Side-chain requirements for a minibinder against a DinB-like protein

This site asks a binder to satisfy several kinds of chemistry at once. Charged loops lie alongside aromatic rings, histidines and amides, so polar groups that give up water need partners, while nonpolar groups need surfaces to rest on. The target was a DinB-like domain-containing protein from candidate division NC10, and the binder was a 74-residue minibinder. All structures and effects here were predicted, and none was measured.

Target sequence: MNPYAKYLENRDPLTVAAATPTKIVSLIRGLTPRQLAKRPAPGKWSIQEIISHLADTEMVMGCRARWIAFEDHPTLVPFDQEKWATGRAREKESVTETIERFRLLRRSQVRLFRLASTKDFRRTGFHPERGVVTLRVQLETLAGHDLNHLEQIQRLAAQHKTRHEL

Starting binder: SVEDYLRTLTDDEAVAFLFANVGEYRPAFRELFRRNAGNPAVQDALTIMFAAYDDAGSDNAPDRMREAVQVIFG

Here is the predicted structure of the unmutated complex.
């Protein structure tokens, strides 16, 4: 099951995935480091934290895509994003570094999907929190996850630009 | 059980409990997922519950969690 399916609608998932790194950069253009780091409310992510979450997720999704594509019905490991976010905070990665990490990893993953055959897209793995997943569902999940967080970044960026002009 | 406790809560209380506790009780919720292999609607809602927990810092996570709670425990 794809928990982000509603965000994808009828869009082509590979087109979405390939465009996301450039879309992130476009959405944050003109924002200051303070604006990128500002949480909109207690317990809610800043734009910088959303981008970091996307980069961490890309590491995991990239491994899962390759496990499904190249191994035989692997069990996929869930990750705890909050524990990863806590641990990552010690690294003090800049927004620039995070975007470069995301961009490089995404480029590799897009190449994998572009080369995948119809047979490859039917290969499966097992996710203990989602059930049986195909490589196609993996791509669709990636794209839906992108769109969910791009919408969030867009809303936060718009708020900063509006308030900044006042 | 954690499941039995959750069924005693209001939707708002259950949402708050899940955001605070899914991480610690994650194996129990995976077992609930496994036990519901014959109930795709509940399995799908549990999948959404895990995703909302993992996206807890996003603006839409509470609404997604509430939708899941209503299917699983409603």
């Amino acid at each position: 099951m794809n928990p982000y399916a509603k965000y994808l609608e009828n869009r082509d998932p590979l087109t979405v995935a390939a465009a996301t790194p450039t879309k992130i950069v476009s959405l944050i253009r003109g924002l200051t480091p303070r604006q990128l780091a500002k949480r909109p409310a207690p317990g809610k992510w800043s734009i910088q934290e959303i981008i970091s979450h996307l980069a961490d997720t890309e590491m995991v999704m990239g491994c899962r895509a390759r496990w499904i594509a190249f191994e035989d019905h692997p069990t996929l490991v869930p990750f705890d994003q909050e524990k990863w976010a806590t641990g990552r905070a010690r690294e003090k990665e800049s927004v620039t570094e995070t975007i470069e990490r995301f961009r490089l990893l995404r480029r590799s993953q897009v190449r994998l999907f572009r080369l995948a055959s119809t047979k490859d897209f039917r290969r499966t793995g097992f996710h203990p929190e989602r059930g049986v997943v195909t490589l196609r569902v993996q791509l669709e999940t990636l794209a839906g996850h992108d769109l969910n967080h791009l919408e969030q970044i867009q809303r936060l960026a718009a708020q900063h630009k509006t308030r900044h002009e006042l | 059980s954690v499941e039995d406790y959750l069924r005693t809560l209001t939707d708002d209380e259950a949402v708050a409990f899940l955001f605070a506790n899914v991480g610690e009780y994650r194996p129990a919720f995976r077992e609930l997922f496994r036990r519901n292999a014959g109930n795709p609607a509940v399995q799908d809602a549990l999948t959404i519950m895990f995703a909302a927990y993992d996206d807890a810092g996003s603006d839409n996570a509470p609404d997604r969690m509430r939708e899941a709670v209503q299917v699983i425990f409603g």

A script chose the substitutions, all in the binder, and each trial applied them to the running best, initially the starting design.

Trial 1 combined F50N and R64I. The binder's Phe50 had rested against target Glu129, and its Arg64 had hydrogen-bonded to the backbone of target Pro3, close to the like charge of target Lys6. The predicted hold on the target became far looser. No reliable bound structure emerged, so the cost could have come from losing the ring, the hydrogen bond or both.

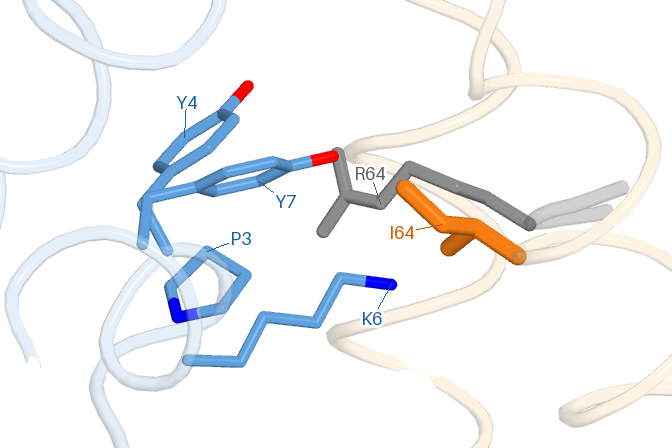
R64I near target Pro3, Tyr4, Lys6 and Tyr7, with the old side chain gray, the new one orange and target residues blue. Only one of the repeated predictions is pictured each time, with dashes for its possible hydrogen bonds; a bond that most other predictions lack is treated as absent in the text.

Trial 2 made A51V and E67R. Ala51, in the binder's fourth helix, had packed against target Pro3, while Glu67 had no lasting contact. Applied to the running best, the pair strongly disfavored predicted binding. The variant could not be placed with confidence; a branched valine may have been too bulky beside the proline.

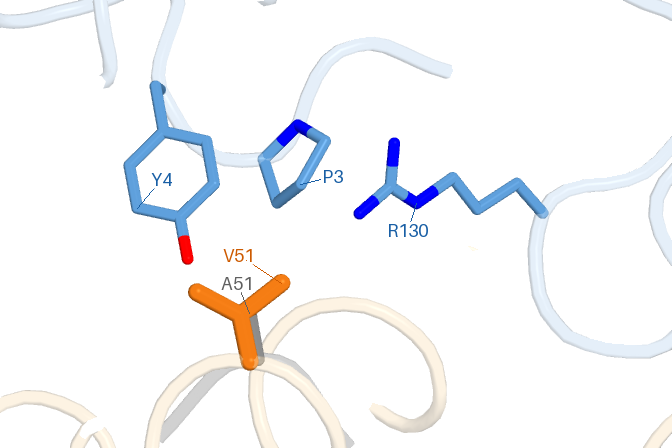
A51V, laid onto the earlier design's pose, with target Pro3, Tyr4 and Arg130.

Trial 3 paired G57E with R64M. The binder's loop residue Gly57 had shared a backbone hydrogen bond with target Trp45, and Arg64 had bonded to target Pro3. With these in place, the binder was expected to bind worse. Glu57 lay against target Lys44 and Trp45, bonding to Trp45 and Gln152, and Met64 met target Tyr7. However, binder Ser58 and Asn60 lost their respective bonds to target Lys44 and Asn148, suggesting that the loop had shifted at some cost.

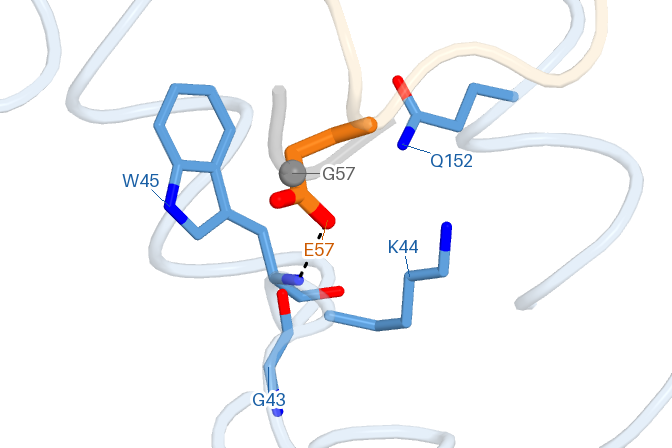
G57E with target Gly43, Lys44, Trp45 and Gln152.

Trial 4 joined A51V to D55S. Ala51 had touched target Pro3, and Asp55, in the same helix, had packed against target Tyr4 and hydrogen-bonded to it and to target His53. Of the two designs, the running best was by far the better predicted binder. The variant had no dependable pose. Serine may have been too short to replace the carboxylate, although valine was equally suspect.

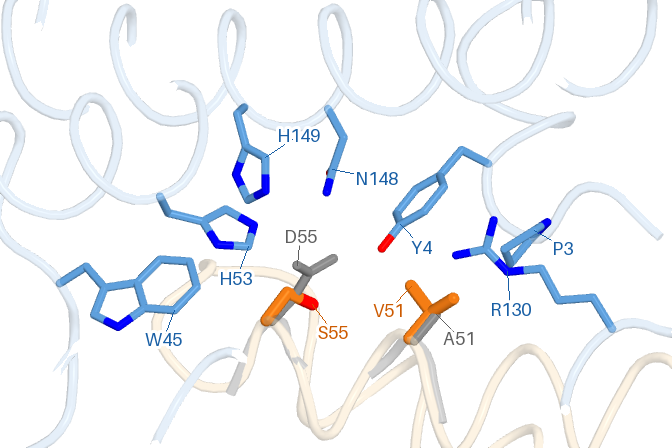
D55S and A51V, laid onto the earlier design's pose, near target Pro3, Tyr4 and His53.

Trial 5 introduced F33R and A56P. Phe33, in the binder's third helix, had covered the target stretch from Pro128 to Gly131, while Ala56 had only grazed target Gly43, Lys44 and Trp45. The pair was predicted to weaken binding greatly, and the binding mode became uncertain. Arginine may have been repelled by target Arg130, or proline may have distorted the binder's loop.

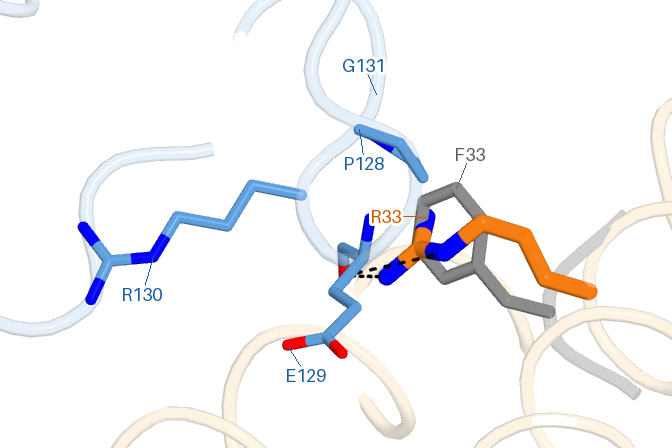
F33R with target Pro128, Glu129, Arg130 and Gly131.

Trial 6 tested F50L and N60D. Phe50 had leaned on target Glu129, and Asn60, in the binder's fifth helix, had hydrogen-bonded to target Tyr7 and Asn148. The modelled hold was much looser. Leu50 still reached Glu129, and Asp60 kept Tyr7 and formed a salt bridge with target Lys6, but the Asn148 bond disappeared. So did the binder's backbone bonds to target Lys44, Trp45 and Gln81, which the new ion pair apparently could not repay.

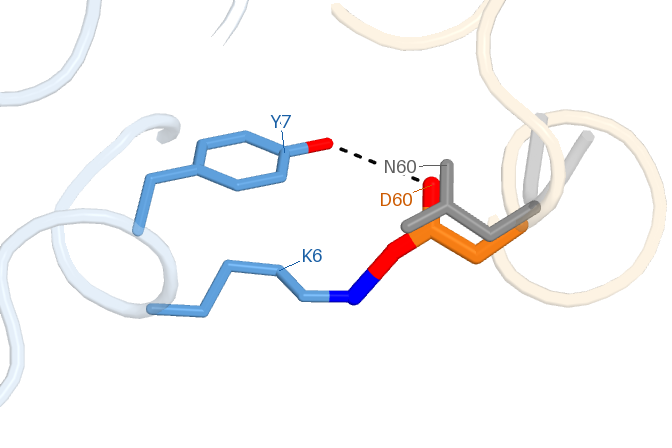
N60D with target Lys6 and Tyr7, the old binder laid onto the new pose.

Trial 7 brought together D55S and R64M. Asp55 had bonded to target Tyr4 and His53, and Arg64 to target Pro3. In the prediction, these substitutions heavily disfavored binding. Ser55 only brushed target Tyr4 and Gln81, Met64 scarcely reached Pro3, and backbone bonds to target Lys44 and Gln81 were lost. Since R64M had accompanied a milder decline in trial 3, losing the aspartate probably mattered.

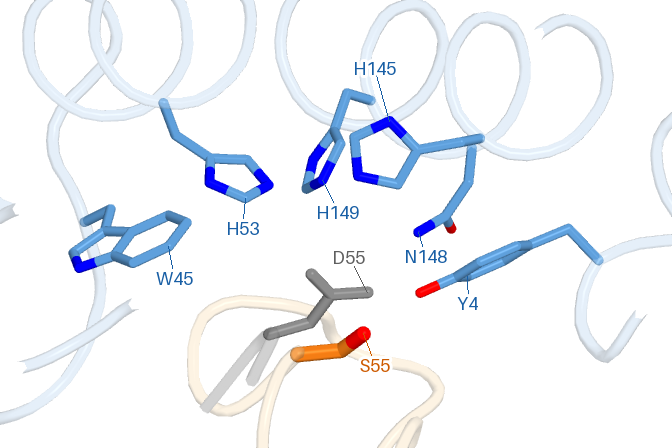
D55S near target Tyr4, His53, His145 and His149.

Trial 8 made R30K and D55E, both preserving charge. The binder's Arg30 had packed against target Glu129 and formed a salt bridge with it; Asp55 had engaged target Tyr4 and His53. The resulting binder was expected to bind far worse. No convincing complex was obtained, which suggested that at one or both positions the length and shape of the charged group also counted.

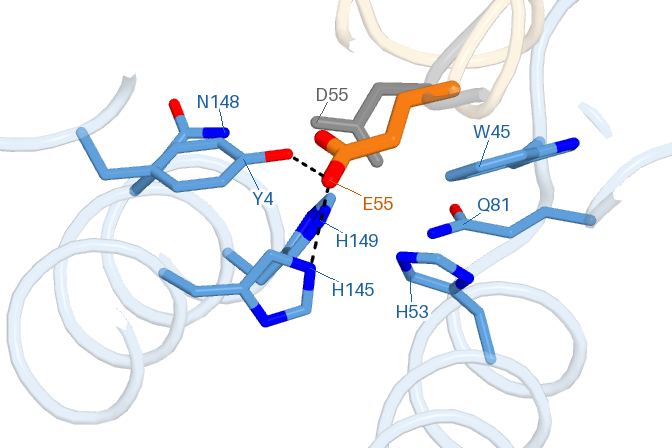
D55E near target Tyr4, His53, Gln81 and His149.

Trial 9 combined F50W and D55R, replacing the ring against target Glu129 and the carboxylate bonded to target Tyr4 and His53. Between variant and running best, the prediction favored the running best by a wide margin. The variant's placement was unresolved. Arginine reversed the charge and added length, probably a poor match for aspartate's partners, though the larger ring may also have interfered.

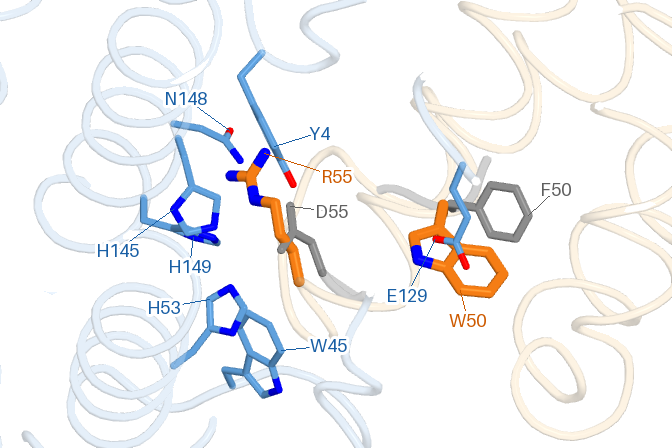
D55R and F50W, laid onto the earlier design's pose, near target Tyr4, His53 and Glu129.

Trial 10 tried Y53W and S58D. The binder's Tyr53 had lightly touched target Asp80, Gln81 and Glu82, and the backbone of its Ser58 had bonded to target Lys44. The pair was computed to weaken binding. Trp53 found no stable contact, while Asp58 bonded to target Asn148 instead of Lys44. A short, charged side chain may have gained too little there to offset shedding water.

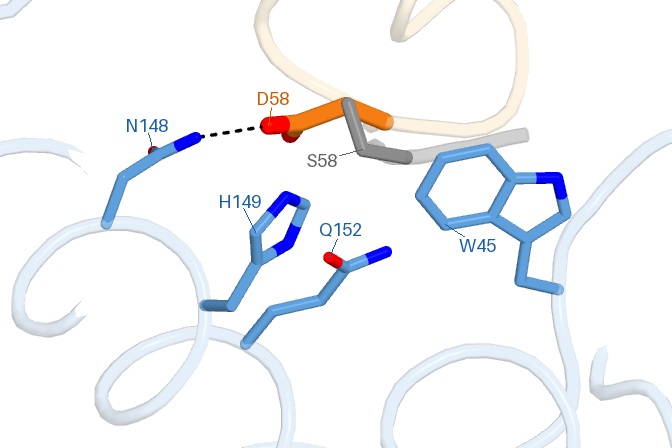
S58D with target Trp45, Asn148, His149 and Gln152.

Trial 11 made F33W and Y53M. Phe33 had covered target Pro128 through Gly131, and binder Tyr53 had skimmed target Asp80 through Glu82. The predicted hold became tighter, and this variant became the running best. Trp33 retained target Glu129, Arg130 and Gly131 and reached Phe126 in place of Pro128. Met53 took over the backbone bond to target Gln81 from binder Asp54, while binder Asp55 gained bonds to target His145 and His149. The broader ring plausibly suited this surface, but either substitution could have driven the gain.

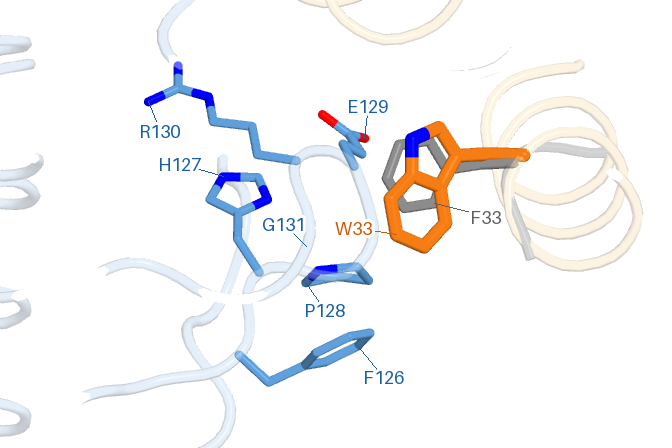
F33W with the target stretch from Phe126 to Gly131.

Trial 12 applied W33R and D55N. Trp33 had lain across target Phe126 and Glu129 through Gly131, and Asp55 had bonded to target Tyr4, His53, His145 and His149. Together the substitutions sharply disfavored modelled binding, leaving no trustworthy pose. Asparagine has nearly the shape of aspartate, so charge may matter at 55, but the loss of the aromatic ring confounded that reading.

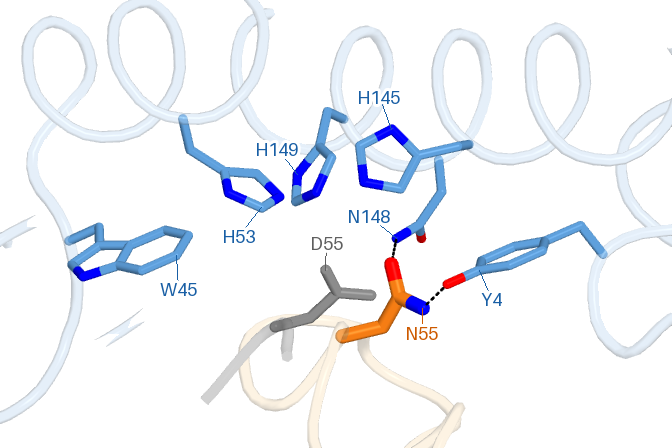
D55N near target Tyr4, His53, His145 and His149.

Trial 13 paired A56S with G57L. Ala56 had made glancing contact with target Gly43, Trp45 and Gln81, and Gly57 had bonded to the backbone of target Trp45. With both in place, much worse binding was expected. Ser56 merely grazed target Lys44. Leu57 packed against Lys44 and Trp45 but lacked the backbone bond. As with glutamate earlier, a side chain here may have disturbed a loop shape that glycine adopts easily.

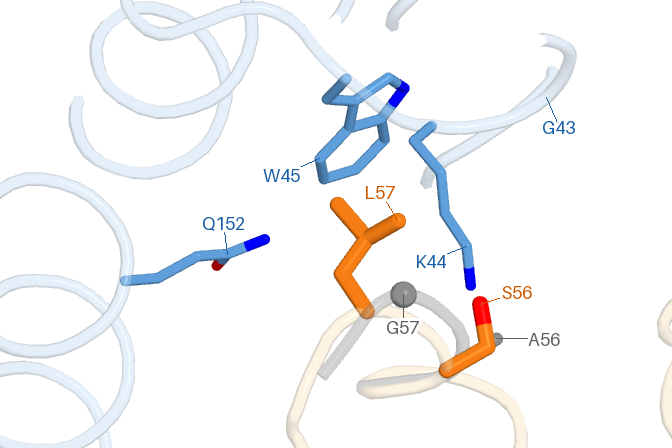
G57L and A56S near target Lys44, Trp45 and Gln152, the old binder laid onto the new pose.

Trial 14 tested W33L and G57D. Trp33 had packed on the target surface around Phe126 and Arg130, and Gly57 had paired with target Trp45. Of the two designs, the far stronger predicted binder was the running best. The variant had no well-defined bound position. Leucine may have covered too little surface, and aspartate again removed the loop's glycine.

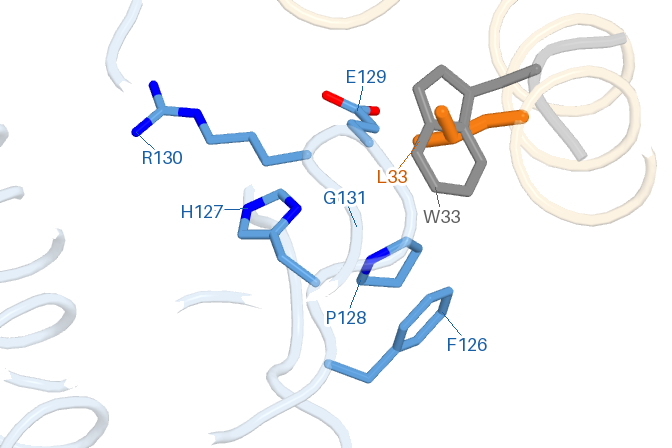
W33L with target Phe126, Glu129, Arg130 and Gly131.

Trial 15 introduced A56Y and S58Q. Ala56 had hardly engaged target Gly43, Trp45 and Gln81; Ser58 had rested on target Trp45 and bonded through its backbone to Lys44. The pair was predicted to strengthen binding and was carried forward, joining F33W and Y53M. Tyr56 packed against target Trp45, Gln81 and Glu82. Gln58 lay against target Trp45, His149 and Gln152 and hydrogen-bonded to Asn148 and Gln152. Both probably filled unused space, outweighing the lost bonds from binder Met53 to target Gln81 and binder Asp55 to target His145. Their separate contributions remained unknown.

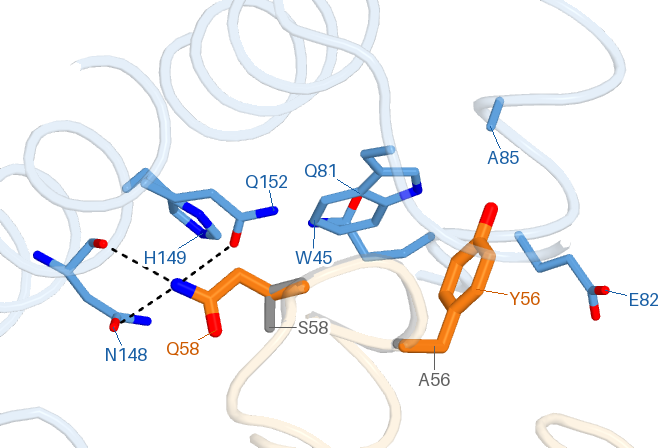
S58Q and A56Y with target Trp45, Gln81, Glu82, Asn148, His149 and Gln152.

Trial 16 made R26K and A51L. The binder's Arg26 had formed a salt bridge with target Glu129, and Ala51 now sat against target Pro3 and Tyr4. The computed hold was far looser, with no credible bound arrangement. Leucine, like valine, may have crowded a close fit, or lysine may have replaced arginine's forked head poorly.

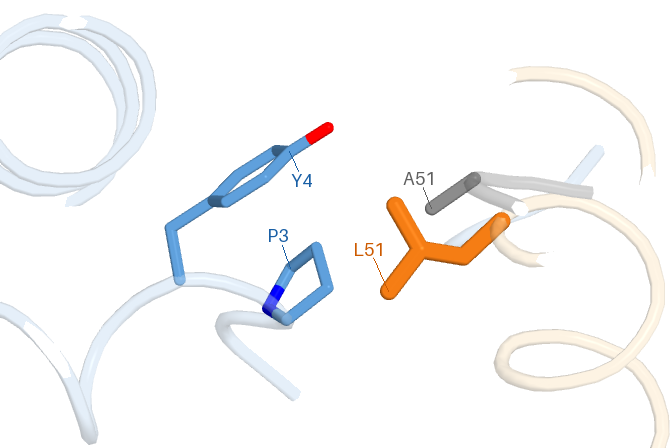
A51L with target Pro3 and Tyr4.

Trial 17 combined V22Y and R64M. Val22, in a binder loop, had packed against target Glu82, while Arg64 by now only brushed target Tyr4, Tyr7 and Asn148. Applied to the running best, the pair strongly disfavored predicted binding. Tyr22 made scant contact with Glu82, and Met64 with target Lys6. Binder Ala51 lost target Tyr4, and binder Asp55 lost target His149. The contacts did not explain how these peripheral changes spread inward.

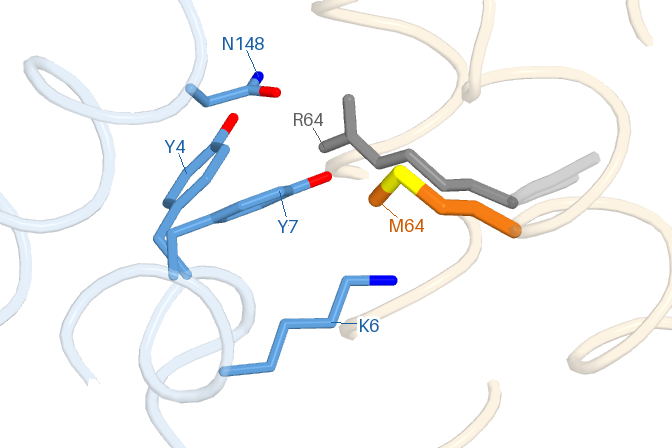
R64M with target Tyr4, Lys6, Tyr7 and Asn148.

The best design overall came from trial 15 and carried F33W, Y53M, A56Y and S58Q. It was predicted to bind better than the start, with a confidently modelled interface.

Final binder: SVEDYLRTLTDDEAVAFLFANVGEYRPAFRELWRRNAGNPAVQDALTIMFAAMDDYGQDNAPDRMREAVQVIFG

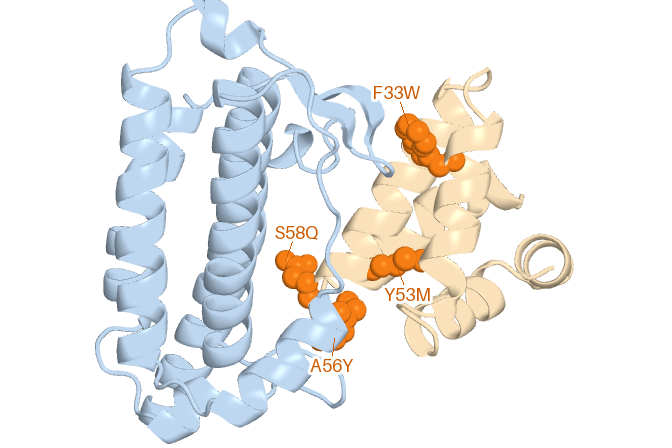
The final complex, with the target pale blue, the binder pale orange and side chains that differ from the start as orange spheres.

Because substitutions always came in pairs, the preferences at single positions remained inferences. Around target Glu129, the predictions favored keeping binder Arg26 and Arg30 as salt-bridge partners and Phe50 for packing, with a large aromatic at 33, preferably tryptophan, reaching target Phe126. At the target's N-terminus, binder Asp44, Thr47 and Ile48 covered Met1 but were never varied, and a small alanine at 51 suited Pro3 and Tyr4. Binder Asp55 appeared central, bonding to target Tyr4, His53 and His149; every variant that replaced it was predicted to be far worse.

Around target Trp45, the predictions favored tyrosine at binder position 56, glycine at 57 and a long, neutral glutamine at 58, with methionine nearby at 53. Binder Asp59 paired with target Arg155, and Asn60 bridged target Tyr7 and Asn148. Designs fared worse with lysine for the arginines at 26 or 30, added bulk at 51, any side chain tried at 57, or replacement of Val22 or Arg64. Overall, the predictions favored extending contacts from positions 33, 56 and 58 while preserving the close-fitting residues among them.